# Fitting an antibody to a Microviridae nonstructural protein

A helical tyrosine stands out on this target, a nonstructural protein from an unclassified Microviridae virus: both chains of the starting antibody Fv gather around its ring. All structures here are computed, and every reported effect comes from a model's assessment of the interface rather than from measurement.

Target sequence: MKLYAIKDKAMGFNSPFGANNNYHAQRMTADSMRDEKSLLSTHPEDYDLYELGEYDTDTGTIKPEVKFMNNLSDFKA

Starting design: VH: EVQLQQSGAELVRAGSSVKMSCKASGYTFTYKRMNWVKQRPGQGLEWIGYISPGNGDIKYNEKFKGKTTLTVDKSSSTAYMQLRSLTSEDSAVYFCARARMTEKMFGLDYWGQGTTLTVSS VL: DIQMTQTTSSLSASLGDRVTISCRASQDIGLPVNWYQQKPDGTVSLLIYYTDELQSGVPSRFSGSGSGTDYSLTISNLEQEDIATYFCQQYDDNEWTFGGGTKLEIK

Structure prediction before any mutation:
Amino acid sequence: MKLYAIKDKAMGFNSPFGANNNYHAQRMTADSMRDEKSLLSTHPEDYDLYELGEYDTDTGTIKPEVKFMNNLSDFKA
Amino acid sequence: EVQLQQSGAELVRAGSSVKMSCKASGYTFTYKRMNWVKQRPGQGLEWIGYISPGNGDIKYNEKFKGKTTLTVDKSSSTAYMQLRSLTSEDSAVYFCARARMTEKMFGLDYWGQGTTLTVSS
Amino acid sequence: DIQMTQTTSSLSASLGDRVTISCRASQDIGLPVNWYQQKPDGTVSLLIYYTDELQSGVPSRFSGSGSGTDYSLTISNLEQEDIATYFCQQYDDNEWTFGGGTKLEIK
Repeated sequence: MKLYAIKDKAMGFNSPFGANNNYHAQRMTADSMRDEKSLLSTHPEDYDLYELGEYDTDTGTIKPEVKFMNNLSDFKA
Repeated sequence: EVQLQQSGAELVRAGSSVKMSCKASGYTFTYKRMNWVKQRPGQGLEWIGYISPGNGDIKYNEKFKGKTTLTVDKSSSTAYMQLRSLTSEDSAVYFCARARMTEKMFGLDYWGQGTTLTVSS
Repeated sequence: DIQMTQTTSSLSASLGDRVTISCRASQDIGLPVNWYQQKPDGTVSLLIYYTDELQSGVPSRFSGSGSGTDYSLTISNLEQEDIATYFCQQYDDNEWTFGGGTKLEIK
């Protein structure tokens, strides 16, 4: 399982979430922006999507690998 | 309506550089990645890379790293691609194409008309 | 890295025919495939996304299918305007990978 988070450029990283792969995480992020009144939708340039690493569901260990993926403006309809 | 208008055909000498443009209209330029695609004569399509105008993020296909520089001018809604150290292998049509990235669809939904580059010895 | 293979580079068919164009991914990554149409004048447009969804304005005679490593584009009732080259494509990890293309001609 891979871990991801949306980073508020001013406030830091939000709570992490899991997805099977980068494509799924990007789609989940785009889906979360369907609320047109959210800050993610009204100020998408202020938010970035990051990969945080891998979570081994058998051992409970995390292998961190923090990597920029998208500015949320990429996902505007 | 969305339009991507590319700069005109180029004839350039081997060893030189060229910079071509892609002007976007009909949508908010900073809300879509701009991709570049190469097509050699009689050949298929090859993805070069993208630039996100929103924050300047860039990714290149490994084959084009060192060959290619992608930039944008947000004030004119224009994306640029520079190719350096030109050889005959760089003779091709180059397309810009925007990426739609929504929960329903990831795809290159609008394409420019292409810019033909001919590299002479 | 994913490679997309279209083994048939050229295909001829008659008006009104049903044609199937094949595409194979080098490995199954569980991700959808898109199809693009390039007209003889060089114009490229998105035809099918998410393996089987039609882009707005695309006639219903076009359809896509597939899963795993094997994907296809089907054109029923061929029309003159369908003369084009068709490319499959897969998106993965912020990269786009195209097949080699299949040129469709009407005899």

Heavy-chain residues carry H:, light-chain residues L:, and target residues no prefix; numbering is sequential along each chain. That tyrosine is Tyr23, on a helix with Gln26 and Arg27. The site also includes a strand from Lys67 to Asn71, followed by Asp74, Phe75 and the terminal Lys76 and Ala77.

## Step 1: H:serine 52 to arginine, H:methionine 101 to leucine

The short version for this pair: likely better binding. In CDR-H2, H:Ser52 hydrogen-bonds to Asp74, whereas the longer, positive arginine forms a salt bridge with it and lies against Asn71. In CDR-H3, H:Leu101 keeps methionine's contact with Phe75 and adds Asp74.

Three heavy-chain contacts with the strand disappear, while L:Asn94 gains a hydrogen bond to Asn70. Either substitution could explain the gain, and both enter the working design.

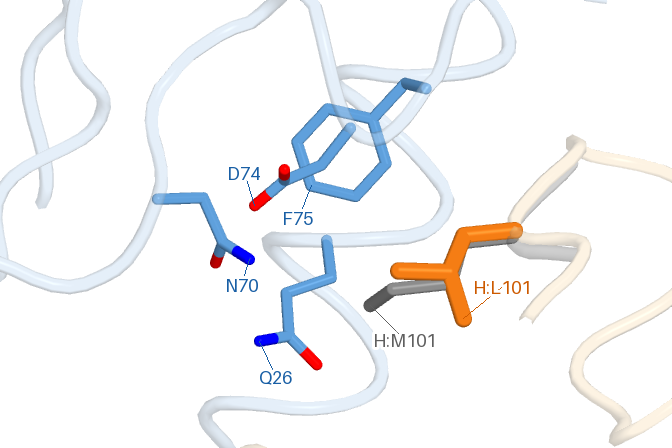
H:methionine 101 to leucine near Asp74 and Phe75, with the old side chain gray, the new one orange and target residues blue. The close-ups each come from a single predicted structure, whose polar contacts are dashed; a bond that most other predictions lack is treated as absent in the text.

## Step 2: H:leucine 101 to isoleucine, L:proline 32 to valine, L:tyrosine 91 to tryptophan, L:asparagine 94 to arginine

Per the model, binding moves sharply downward, with no reliable pose to inspect. In the working design, L:Pro32 and L:Tyr91 touch Tyr23, and L:Asn94 hydrogen-bonds to Asn70 and the Met69 backbone. Larger side chains may crowd these spots, and isoleucine's earlier branch may fit poorly beside Phe75. The set is dropped.

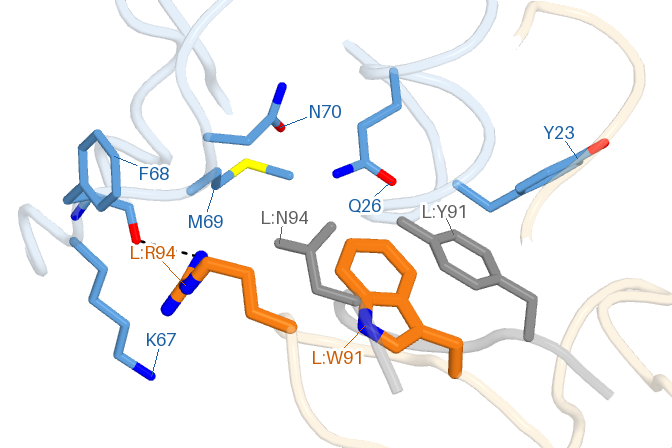
L:asparagine 94 to arginine and L:tyrosine 91 to tryptophan, with Tyr23, Met69 and Asn70.

## Step 3: H:tyrosine 31 to tryptophan, H:phenylalanine 106 to tyrosine, L:tyrosine 91 to threonine, L:asparagine 94 to glutamine

Here predicted binding suffers badly, and the placement is uncertain. H:Phe106 normally rests against Tyr23, Gln26 and Arg27, where an extra hydroxyl may be hard to accommodate. Threonine removes a ring beside Tyr23, tryptophan adds bulk by Lys76, and glutamine lengthens a hydrogen-bonding side chain. None can be singled out, and none is kept.

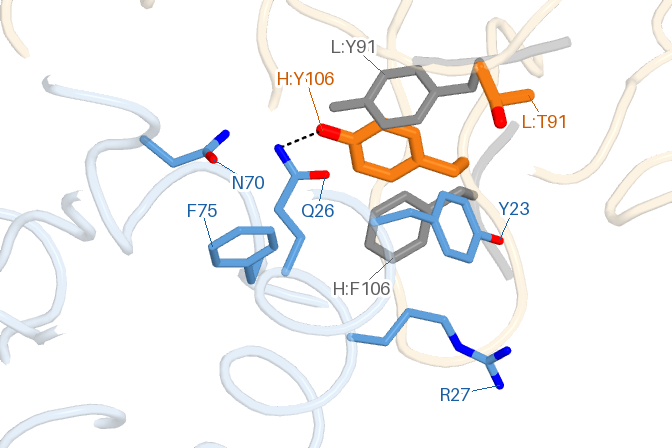
H:phenylalanine 106 to tyrosine and L:tyrosine 91 to threonine, with Tyr23, Gln26 and Arg27.

## Step 4: L:tyrosine 91 to phenylalanine

Following this substitution, the target is expected to be bound better than by the working design. Both rings pack against Tyr23 from CDR-L3, so the hydroxyl appears dispensable, and removing it may spare the cost of burying a polar group. Elsewhere, a close approach between the negative H:Glu103 and Asp31 disappears. L:Phe91 is carried forward.

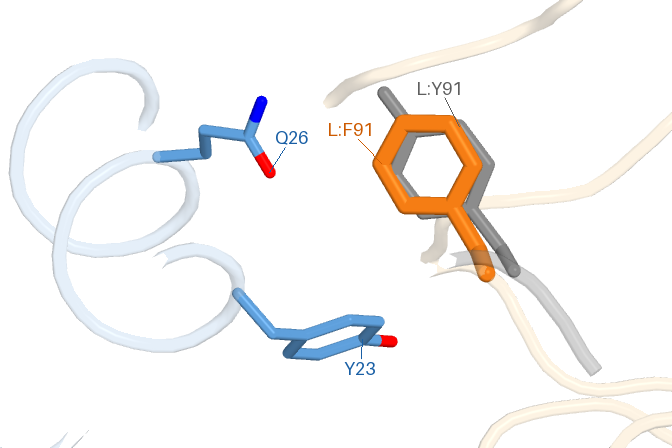
L:tyrosine 91 to phenylalanine beside Tyr23 and Gln26.

## Step 5: H:leucine 101 to valine, L:isoleucine 29 to histidine, L:glycine 30 to asparagine, L:proline 32 to valine

What follows from these substitutions is severe predicted impairment, without a trustworthy pose. Valine may be too short to reach Asp74 and Phe75. The other three rework CDR-L1, which meets Asn21 and Tyr23, and exchanging both glycine and proline could reshape that loop. The working design stands.

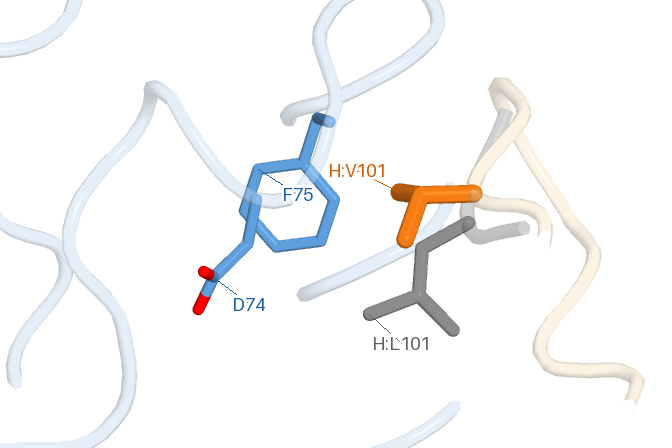
H:leucine 101 to valine near Asp74 and Phe75, laid onto the earlier pose.

## Step 6: H:arginine 52 to histidine, H:leucine 101 to serine

Due to this pair, the modelled interaction is heavily undermined, and no dependable pose emerges. Histidine is shorter and mostly neutral, a poor stand-in for arginine's salt bridge to Asp74. Serine offers little nonpolar surface to Phe75. Weakening two neighboring contacts plausibly explains the drop, and both are discarded.

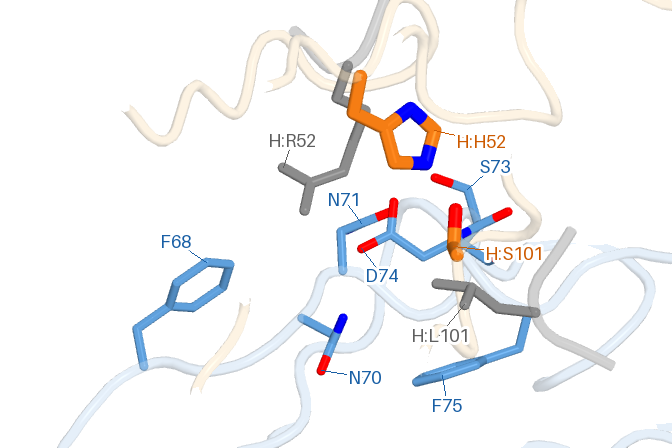
H:arginine 52 to histidine and H:leucine 101 to serine near Asn71, Asp74 and Phe75, laid onto the earlier pose.

## Step 7: H:tyrosine 31 to arginine, H:alanine 99 to aspartate, H:methionine 105 to tyrosine, L:glycine 30 to aspartate

In short, binding is likely better. L:Gly30 only grazes Asn21, but L:Asp30 hydrogen-bonds to His24 through both backbone and side chain. H:Arg31 keeps tyrosine's packing on Lys76, although it brings like charges together. H:Asp99 and H:Tyr105, like their predecessors, make no lasting target contact.

Contacts with Ala77, Tyr23 and Gln26 are lost elsewhere. The His24 bonds are a plausible source of the gain, but are not tested alone. All four substitutions join the working design.

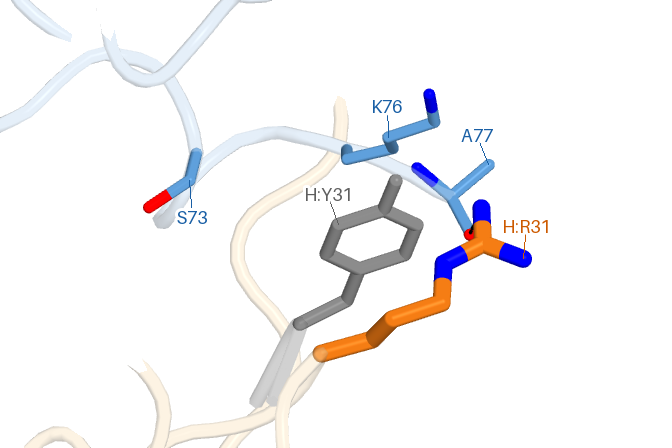
H:tyrosine 31 to arginine, with Ser73, Lys76 and Ala77.

## Step 8: H:leucine 101 to phenylalanine, L:leucine 31 to aspartate, L:proline 32 to valine, L:aspartate 92 to tyrosine

Computed binding moves far downward, and the model cannot settle on a pose. L:Leu31 and L:Pro32 give Tyr23 nonpolar neighbors, a role that suits aspartate poorly. Phenylalanine may be too bulky beside Phe75, while L:Asp92 only brushes Asn22 to begin with. Nothing is retained.

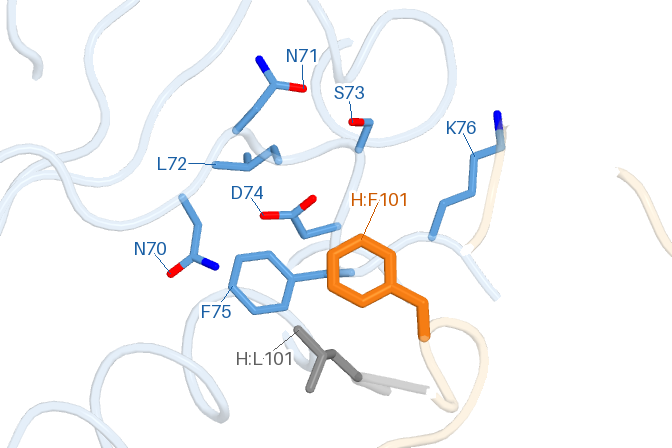
H:leucine 101 to phenylalanine near Asp74 and Phe75, laid onto the earlier pose.

## Step 9: H:arginine 52 to tyrosine, H:leucine 101 to arginine, L:aspartate 30 to alanine, L:tyrosine 50 to isoleucine

With these four, predicted binding suffers greatly, leaving no credible pose. They remove the groups behind a salt bridge to Asp74 and side-chain hydrogen bonds to His24 and Arg27. H:Arg101 puts a positive charge near Asp74, but evidently does not rescue the combination, which is set aside.

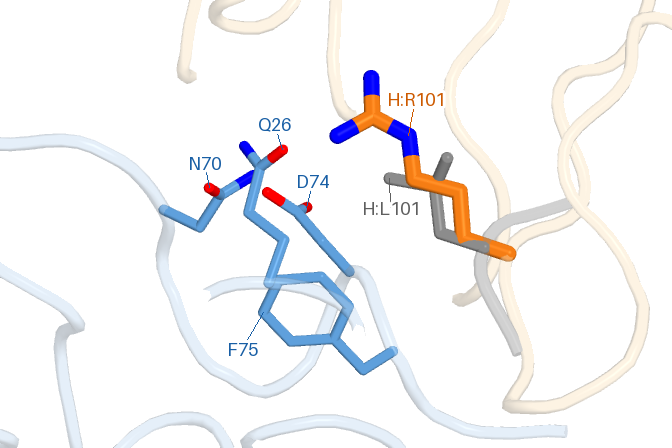
H:leucine 101 to arginine near Asp74 and Phe75, laid onto the earlier pose.

## Step 10: H:asparagine 55 to aspartate, L:isoleucine 29 to aspartate

After this pair, the target is predicted to be bound worse than by the working design. Neither H:Asn55 nor H:Asp55 touches it steadily, and L:Asp29 preserves isoleucine's backbone hydrogen bond to Asn21.

The differences lie elsewhere. L:Phe91 leaves Tyr23, and H:Glu103 loses its contacts with Arg27 and Asp31 while gaining a salt bridge to Arg34. H:Phe106 picks up Phe75. This may be an unfavorable trade, and the pair is dropped.

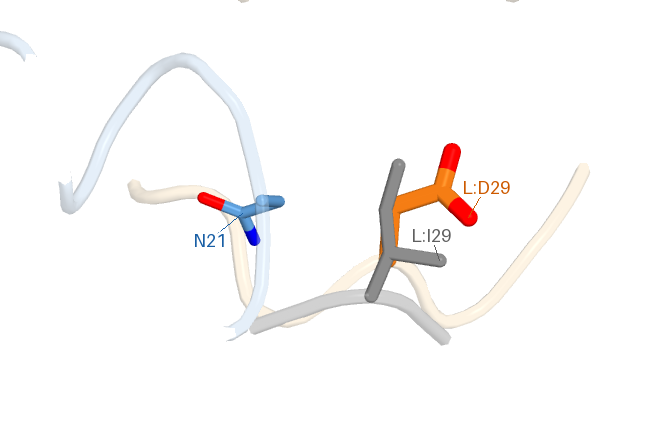
L:isoleucine 29 to aspartate beside Asn21.

## Step 11: L:isoleucine 29 to aspartate, L:glutamate 53 to aspartate

These substitutions bring no net predicted effect. The bond to Asn21 survives, as makes sense for a backbone contact, and neither L:Glu53 nor L:Asp53 engages the target. This casts suspicion on H:Asp55 in step 10, without proving it responsible. The working design is unchanged.

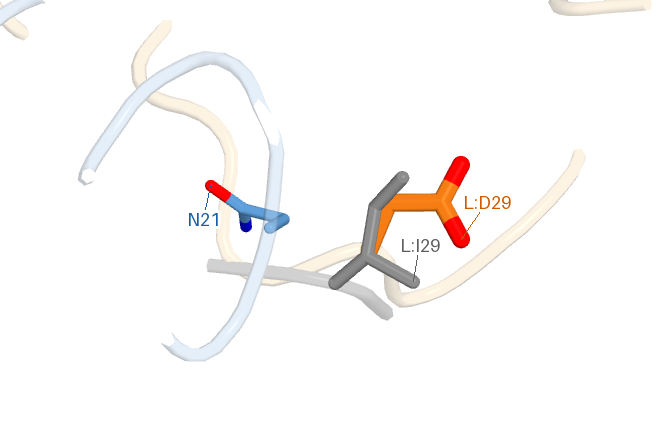
L:isoleucine 29 to aspartate, shown with Asn21.

## Step 12: L:leucine 31 to arginine, L:tyrosine 50 to arginine

With this pair, the modelled strength of the interaction is essentially undisturbed. L:Arg31 still packs on Tyr23, presumably using its long carbon chain. L:Arg50 trades tyrosine's packing and hydrogen bond with Arg27 for a like-charge approach, L:Phe91 loses Tyr23, and the Asn21 bond passes from L:Ile29 to L:Asp30. The contacts do not explain why this costs so little. Neither substitution is adopted.

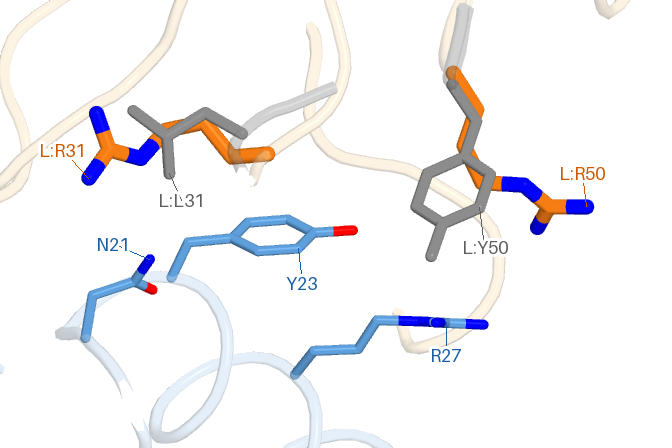
L:tyrosine 50 to arginine and L:leucine 31 to arginine, with Asn21, Tyr23 and Arg27.

## Step 13: H:arginine 33 to glutamine, H:arginine 52 to tyrosine, H:phenylalanine 106 to methionine, L:aspartate 92 to tyrosine

The short version: likely much worse binding, in a different pose. Both arginine salt bridges to Asp74 are gone. H:Gln33 instead meets Tyr23 and Gln26, and H:Tyr52 hydrogen-bonds to Asn70 and the Met69 backbone. H:Met106 keeps Tyr23 and Arg27 but loses Gln26, while L:Tyr92 finds no stable partner. The shift suggests that the arginines help position the antibody, and they stay.

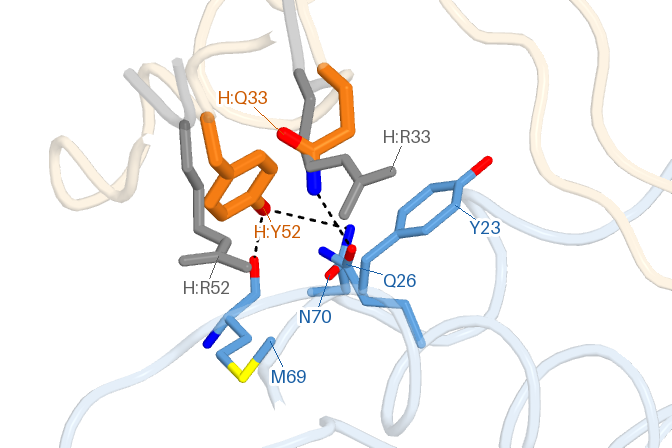
H:arginine 52 to tyrosine and H:arginine 33 to glutamine, with Tyr23, Gln26, Met69 and Asn70, the old binder laid onto the new pose.

## Step 14: H:arginine 52 to asparagine, H:threonine 102 to aspartate, H:lysine 104 to arginine, L:asparagine 94 to isoleucine

According to the model, binding falls steeply, and the pose is unresolved. Asparagine cannot form the Asp74 salt bridge, and isoleucine has no polar side chain for the strand. Aspartate puts a charge where H:Thr102 touches Ala77, while H:Lys104 has little contact with Arg27 to lose. All four are left behind.

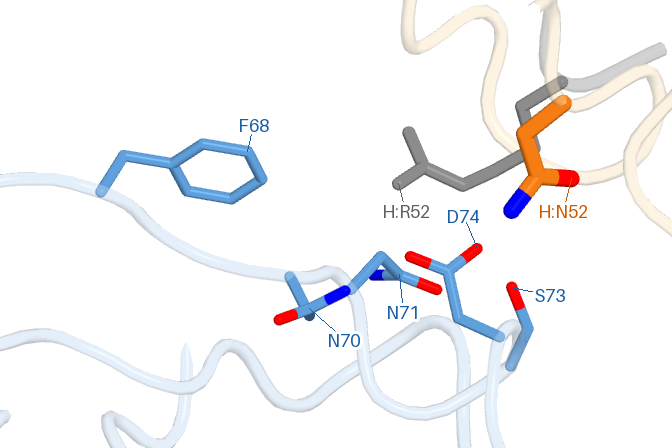
H:arginine 52 to asparagine near Asn71 and Asp74, laid onto the earlier pose.

## Step 15: H:arginine 31 to aspartate, H:lysine 104 to aspartate, L:tyrosine 50 to tryptophan, L:phenylalanine 91 to threonine

Predicted binding suffers heavily, with no convincing pose. The aspartates look complementary to Lys76 and Arg27, but threonine removes the ring against Tyr23, and tryptophan lacks tyrosine's hydroxyl for Arg27. Those losses may outweigh any attraction. The working design stays.

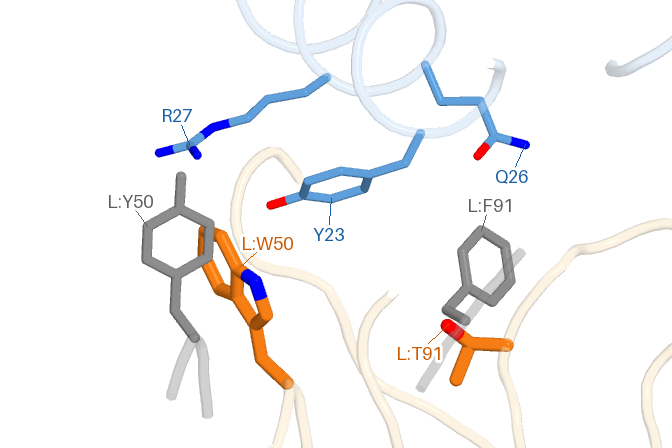
L:tyrosine 50 to tryptophan and L:phenylalanine 91 to threonine, with Tyr23, Gln26 and Arg27.

## Step 16: H:lysine 32 to isoleucine

Following this substitution, the target is expected to be bound less well. H:Lys32 hydrogen-bonds from CDR-H1 to the Lys76 backbone, whereas the shorter, nonpolar isoleucine makes no steady contact. H:Leu101 also loses Asp74, and H:Glu103 again exchanges its Arg27 bond for an Arg34 salt bridge. Relief of the repulsion between H:Arg31 and Lys76 apparently does not compensate, so lysine stays.

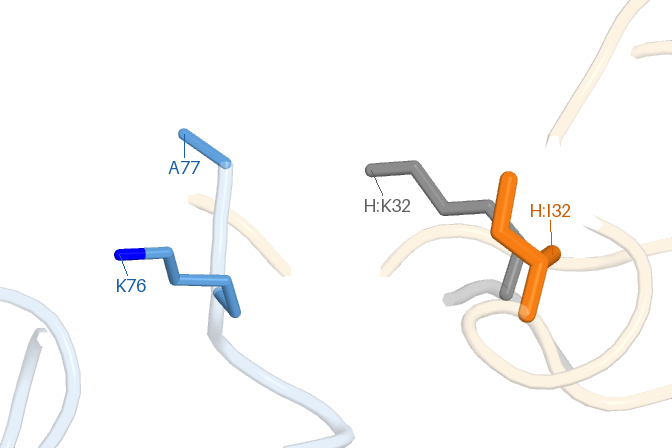
H:lysine 32 to isoleucine, with Lys76 and Ala77.

## What the predictions favor

The best design is the one from step 7, combining the substitutions of steps 1, 4 and 7. Its interface is confidently modelled, and its predicted binding is far better than at the start.

Final design: VH: EVQLQQSGAELVRAGSSVKMSCKASGYTFTRKRMNWVKQRPGQGLEWIGYIRPGNGDIKYNEKFKGKTTLTVDKSSSTAYMQLRSLTSEDSAVYFCARDRLTEKYFGLDYWGQGTTLTVSS VL: DIQMTQTTSSLSASLGDRVTISCRASQDIDLPVNWYQQKPDGTVSLLIYYTDELQSGVPSRFSGSGSGTDYSLTISNLEQEDIATYFCQQFDDNEWTFGGGTKLEIK

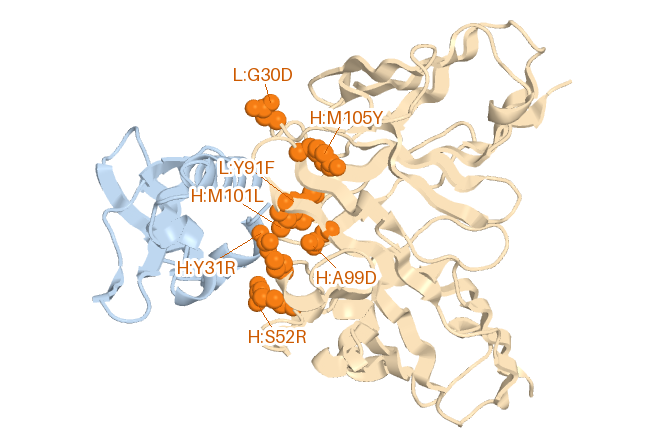
The final complex, with the target pale blue, the binder pale orange and the side chains that differ from the start as orange spheres.

Around Asp74 and Phe75, the predictions favor long positive side chains at H:33 and H:52, with leucine at H:101. Around Tyr23, they favor nonpolar packing from H:Phe106, L:Pro32 and L:Leu31, plus phenylalanine over tyrosine at L:91. The edges suit hydrogen-bonding partners: H:Lys32 for the Lys76 backbone, L:Asp30 for His24 and L:Asn94 for the strand. L:29, L:31 and L:50 appear more forgiving.

The predictions argue against isoleucine at H:32 and against replacing H:Arg52, H:Leu101, L:Pro32 or L:Asn94. Those four are only ever replaced alongside other substitutions, so their individual importance remains an inference.